The starting design is a 68-residue minibinder with three helices, modelled against an N-acetyltransferase from Eubacteriales.

Target sequence: MRIIKYEQAYQTLISKFTCGNIVIDNFLKSSDALDDNQGVTYIMLSDNENMIIGYYNISTGRVDQIERVNNVDYYVPMGGSVNINYLAIAKEYQRINIYKGEKTKVYLGDYLLHDCEKRIAMLQKIVGISFITLNSTEQGYHLYHERNSYSDFEEDMSTFVPESDKLCYKLYKWIDDIVIT

Starting binder: PLALLPFKERQEVMRERDRRRQPPITIVELTPEQYAAAQRQIEKLNAKPGGLPEEAREFFIRMAKRRR

This is the structural model for those sequences.
Amino acid sequence: MRIIKYEQAYQTLISKFTCGNIVIDNFLKSSDALDDNQGVTYIMLSDNENMIIGYYNISTGRVDQIERVNNVDYYVPMGGSVNINYLAIAKEYQRINIYKGEKTKVYLGDYLLHDCEKRIAMLQKIVGISFITLNSTEQGYHLYHERNSYSDFEEDMSTFVPESDKLCYKLYKWIDDIVIT
Amino acid sequence: PLALLPFKERQEVMRERDRRRQPPITIVELTPEQYAAAQRQIEKLNAKPGGLPEEAREFFIRMAKRRR
């Protein structure tokens, strides 16, 4: 299996990794990527296993819906969630569309997201979770929203994951809507 | 009010709001020419320094057979 839990034994492979985003690159290179209490990192190895060609990091959260009654906001639990904190592809493997010349686009990032979604669907069989959530960059928005059926957060929705300091699009997906292929 | 509904019913209220947005799923076989083009793009990824894992190639082939 080429997508595996990131462990200290693979640290020698991270120095050359870049996706073109310094914040995302630096996370993988930090001790936080090995700290399971903050989130669990999974790496995709190249076929020859000598480089990391992608990674994602996931943690838990909750989705609430805000209900205003007599000018008081109530946070009503809607279900547990898994947050995708980071998902990235090595720069060398980016921008090759399998469906060149077609409307439908598929990149290596779509494969990595598919693996992430399968893992979350398996976790749902063990713990009560209903949602995947994330804060997407403008670059990542097409991956999630356009290609993989993620929805924008409504104004009456809230989650317990940290906000990004950068421009971001808060997105979610029902785990039950994951298509296993 | 949502807070008074059982958990399952609260989720269903949210689900019904979301269902109005879901487009139907369409599965369309690619032509032999489109499939061959997809295989050339897969080989471009496989030509990168570390190669492309077999599982990723298999995923792309499955997706190529199902996409318009």

The binder's first helix lies across target strands bearing Met78, Tyr172 and Trp174. Its second follows the target loop around Ile98 and Tyr99, and its third meets the target helix carrying Tyr111 and His114. All structures and binding outcomes here are computed, and however plausible, none has been measured.

## Trial 1: Position 18

The variant changing aspartate 18 to threonine is predicted to be a stronger binder than the starting design. Both side chains hydrogen-bond from the first helix to target Tyr172 and Trp174, but threonine also packs against their rings. An uncharged hydroxyl paired with a methyl group probably suits this aromatic patch better than a carboxylate does. This variant becomes the current lead.

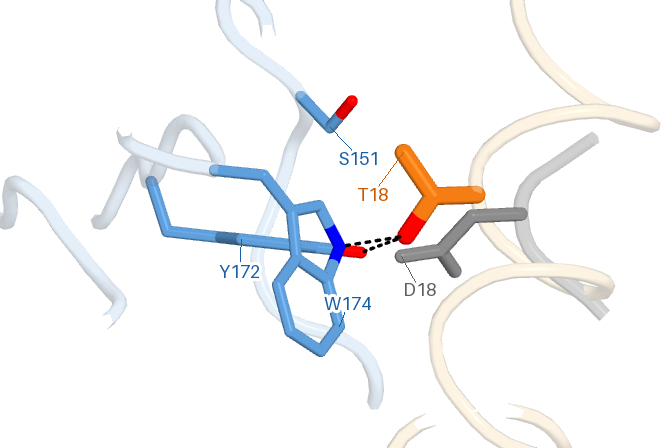
Aspartate 18 to threonine beside target Ser151, Tyr172 and Trp174, with the old side chain gray, the new orange and target residues blue. Each close-up shows one of several predicted models, with close polar atoms joined by dashes; the discussion ignores those that don't recur across predictions.

## Trial 2: Positions 22 and 55

With glutamine 22 to aspartate and glutamate 55 to asparagine in place, predicted binding is far weaker than for the current lead. Loop position 22 trades a hydrogen bond to the target's Ser149 backbone for one to Ser151. Asn55, in the third helix, settles against target Tyr111, while the second helix loses packing on target Glu92, Tyr93 and Ile96. That loosening may explain the drop, but neither edit can be blamed separately, and both are discarded.

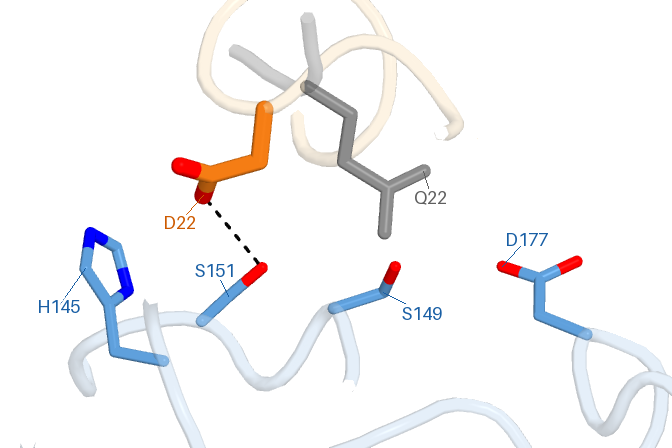
Glutamine 22 to aspartate, with target His145, Ser149, Ser151 and Asp177.

## Trial 3: Position 1

According to the prediction, changing proline 1 to tyrosine leaves binding about level with the current lead. The terminal proline only grazes target Glu67, whereas tyrosine rests against both Glu67 and Val69. Extra contact need not mean improvement, and the edit is not kept.

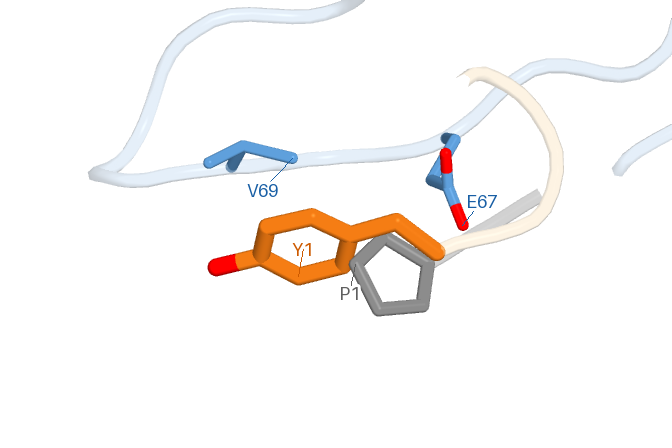
Proline 1 to tyrosine, with target Glu67 and Val69.

## Trial 4: Positions 63 and 67

Methionine 63 to arginine plus arginine 67 to glutamine gives a far weaker predicted binder than the current lead. In the third helix, Met63 brushes target Tyr99; its replacement packs against target Val106 and hydrogen-bonds to Asn148 and the Arg147 backbone. In the tail, position 67 gives up its own bond to that backbone and finds no steady partner. Binder Leu30 and Gln34 also lose contacts, so the losses may outweigh the new bonds. Neither edit is kept.

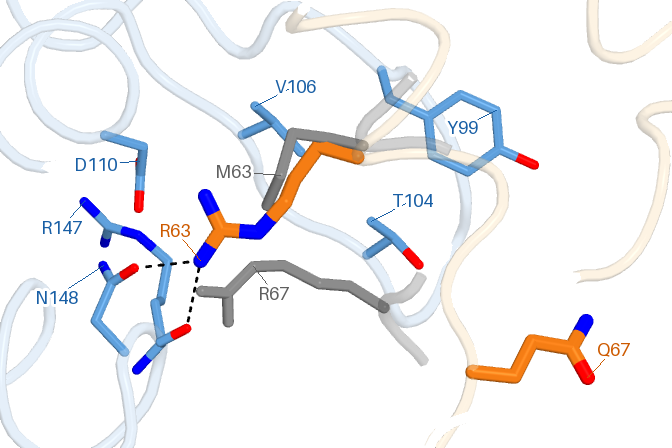
Methionine 63 to arginine and arginine 67 to glutamine, with target Tyr99, Val106, Arg147 and Asn148.

## Trial 5: Positions 38 and 49

With alanine 38 to leucine and proline 49 to leucine, modelled binding is far stronger than for the current lead. Both sit in the second helix. Position 38 packs against target Ile98 and Tyr99 before and after, now with a larger nonpolar side chain. Pro49 hardly reaches the target, but Leu49 nestles against target Met1, Ile53 and Tyr93, and its backbone hydrogen-bonds to those of target Asp47 and Asn48.

Leucine offers more hydrophobic surface at both sites, plus the backbone NH that proline lacks. Either edit could contribute, and both are carried forward in the new current lead.

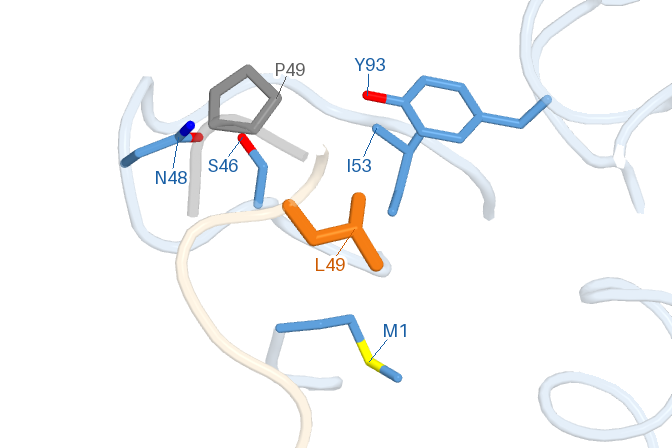
Proline 49 to leucine, with the old binder laid onto the new pose beside target Met1, Asn48, Ile53 and Tyr93.

## Trial 6: Position 1

The prediction has the proline 1 to arginine variant binding much like the current lead. Arginine exchanges a glancing contact with target Glu67 for packing on Val69, and forms no salt bridge with that nearby acid. Proline stays.

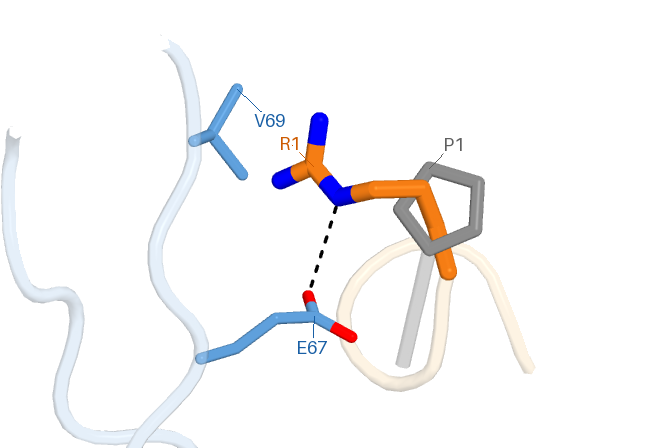
Proline 1 to arginine, with target Glu67 and Val69.

## Trial 7: Positions 59 and 67

Set against the current lead, phenylalanine 59 to lysine with arginine 67 to leucine makes a far weaker predicted binder. Beforehand, Phe59 in the third helix presses against target Asp110, Tyr111 and His114, while Arg67 skims target Tyr99, Lys103 and Thr104. The variant cannot be placed reliably, so its contacts are unknown. Replacing a well-packed ring with a charge is a plausible cause, though the tail edit may also matter. Both are dropped.

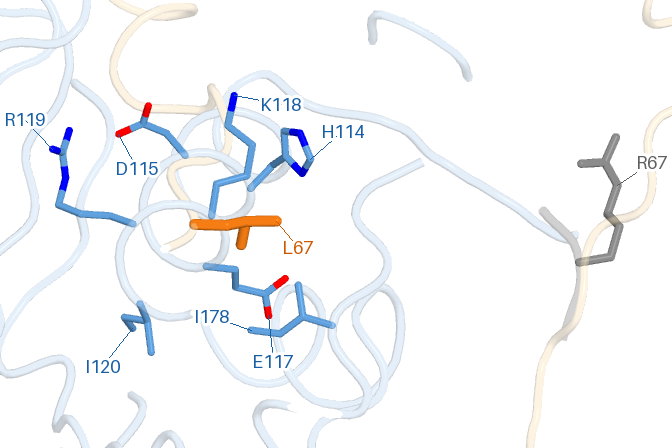
Arginine 67 to leucine, with the variant laid onto the earlier design's pose and target His114, Glu117, Lys118 and Ile178 drawn.

## Trial 8: Position 55

With glutamate 55 to glutamine, expected binding is about the same as for the current lead. A salt bridge to target Lys118 becomes a hydrogen bond, suggesting that the charge itself adds little. The edit is not adopted.

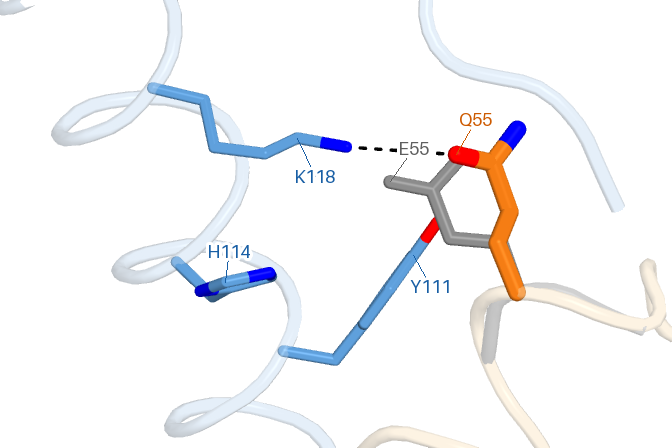
Glutamate 55 to glutamine, with target Tyr111, His114 and Lys118.

## Trial 9: Position 3

The alanine 3 to tyrosine variant is predicted to bind about as well as the current lead. This loop position keeps its backbone hydrogen bond to target Glu67 and its packing on Val76, and now reaches Val69 too. As at position 1, touching that valine seems to bring little, and alanine stays.

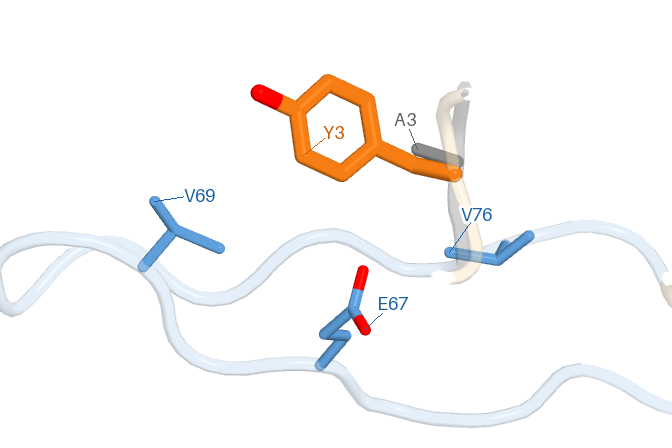
Alanine 3 to tyrosine, with target Glu67, Val69 and Val76.

## Trial 10: Positions 1 and 53

Proline 1 to alanine together with proline 53 to leucine yields a much weaker binder than the current lead in the model. Ala1 gains a backbone hydrogen bond to target Glu67. In the loop before the third helix, Pro53 rests on target Met1, which leucine scarcely reaches. Binder Leu49 also loses its packing on target Met1 and its backbone bond to Asn48. Since position 1 tolerates other edits, leucine may be unsettling this loop, but it is not tested alone. Both prolines stay.

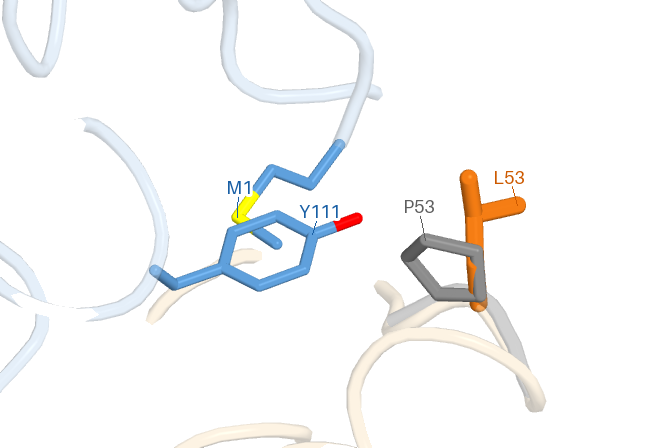
Proline 53 to leucine, with target Met1 and Tyr111.

## Trial 11: Positions 55 and 62

With glutamate 55 to glutamine and arginine 62 to tyrosine, computed binding roughly matches the current lead's. Position 55 loses its salt bridge to target Lys118. Further along the third helix, tyrosine keeps arginine's contact with target Thr181 and adds Val179. With the glutamine edit neutral alone, this added packing appears to offer little. Neither is retained.

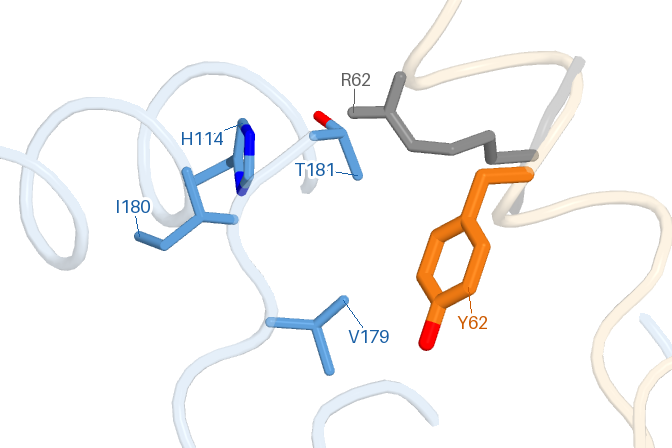
Arginine 62 to tyrosine, with target His114, Val179, Ile180 and Thr181.

## Trial 12: Position 38

By prediction, the leucine 38 to methionine variant binds much as the current lead does. Both residues lie against target Ile98 and Tyr99, so this patch seems to accept either sizeable nonpolar side chain. Leucine remains.

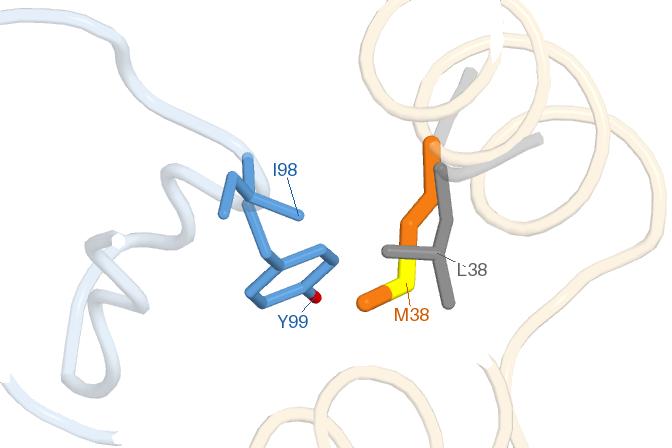
Leucine 38 to methionine, with target Ile98 and Tyr99.

## Trial 13: Position 48

Lysine 48 to methionine gives a binder predicted to be roughly equivalent to the current lead. Methionine preserves this second-helix position's packing on target Tyr93 and Ile96, and its backbone gains a hydrogen bond to target Asn48. Lysine probably serves here through its carbon chain more than its charge, and it stays.

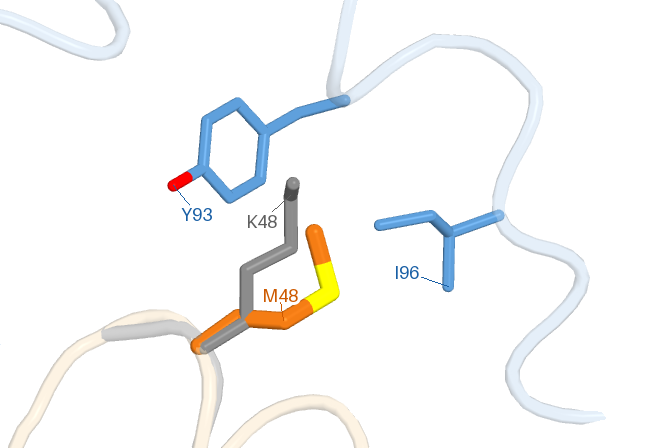
Lysine 48 to methionine, with target Tyr93 and Ile96.

## Trial 14: Positions 59 and 64

With phenylalanine 59 to valine and alanine 64 to valine, predicted binding is weaker than for the current lead. Val59 still meets target Tyr111 and His114 but no longer Asp110. Val64, in the same helix, adds target Val106 to its contact with Tyr99. A small side chain may substitute poorly for the ring, and beta-branched valine is generally less suited to helices, so either edit could be costly. Both are set aside.

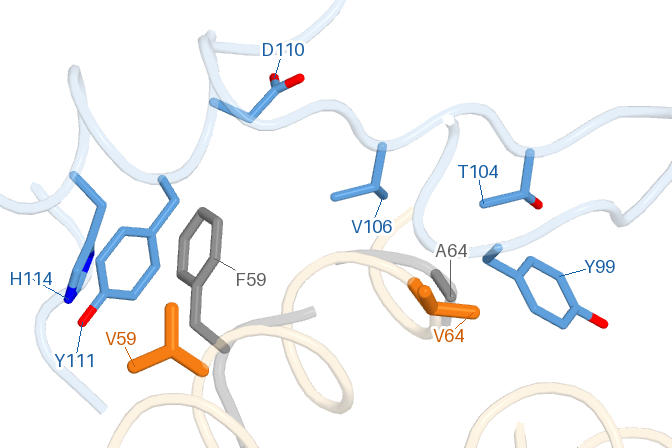
Phenylalanine 59 to valine and alanine 64 to valine, with target Tyr99, Val106, Asp110, Tyr111 and His114.

## Trial 15: Position 2

The leucine 2 to histidine variant is expected to bind on a par with the current lead. Histidine retains this loop position's packing on target Gln65 and backbone bond to Glu67, adding a hydrogen bond to the former and packing on the latter. Binder Arg17 loses its salt bridge to target Glu154, perhaps offsetting the gain. Leucine stays.

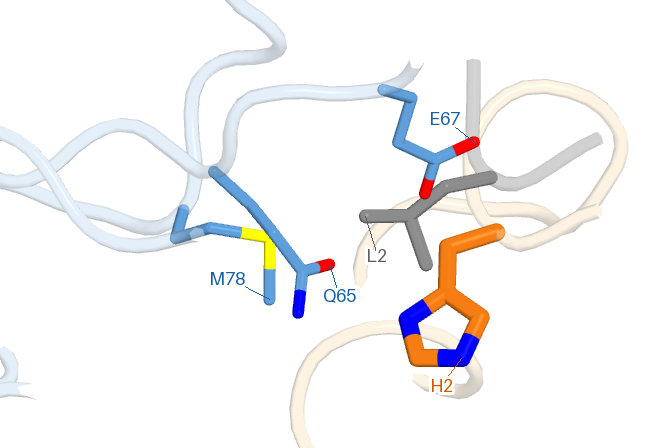
Leucine 2 to histidine, with target Gln65, Glu67 and Met78.

## Trial 16: Positions 53 and 62

Proline 53 to asparagine with arginine 62 to tyrosine makes a predicted binder comparable to the current lead. Position 53 leaves target Met1 and only brushes Tyr111, while Tyr62 again covers target Val179 and Thr181. A backbone bond to target Met1 passes from binder Gly51 to Gly50, suggesting that the loop can adjust without proline. Neither edit is kept.

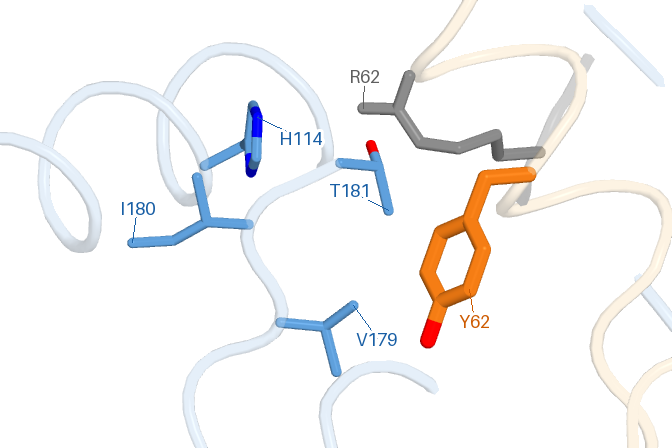
Arginine 62 to tyrosine, with target His114, Val179, Ile180 and Thr181.

## What this target wants

The best design overall comes from trial 5 and carries aspartate 18 to threonine, alanine 38 to leucine and proline 49 to leucine. It is predicted to bind far better than the start, with a confidently modelled interface.

Final binder: PLALLPFKERQEVMRERTRRRQPPITIVELTPEQYAALQRQIEKLNAKLGGLPEEAREFFIRMAKRRR

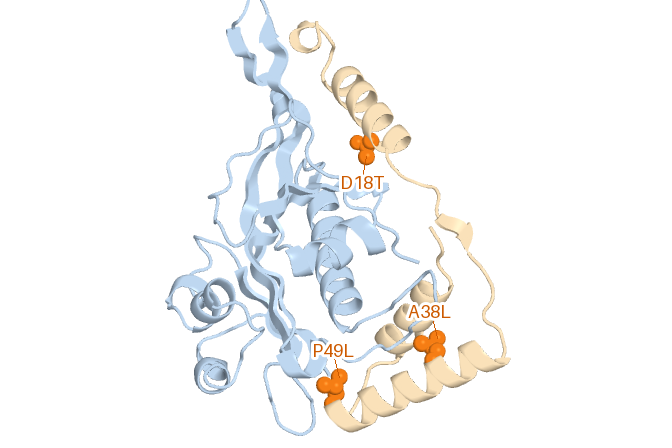
The whole final complex, with the target pale blue, the binder pale orange and side chains that differ from the start as orange spheres.

In the binder's first helix, the predictions favor a small, uncharged residue at 18 that can both hydrogen-bond and pack with target Tyr172 and Trp174. Binder Phe7 and Met14 add nonpolar packing, and Arg15, Arg17 and Arg21 pair with target acids, though these positions go untested.

In the second helix, they favor sizeable nonpolar residues as a pair: leucine or methionine at 38 against target Ile98 and Tyr99, and leucine at 49 against target Met1, Ile53 and Tyr93. In the third, they favor keeping aromatic Phe59, which joins the untested Phe60 against target Tyr111.

The changes to avoid, each seen only alongside another edit, are lysine or valine at 59, aspartate at 22, leucine at 53, asparagine at 55, arginine at 63, valine at 64 and replacement of Arg67. Extra contacts from the binder's first three residues or position 62 bring no clear predicted gain.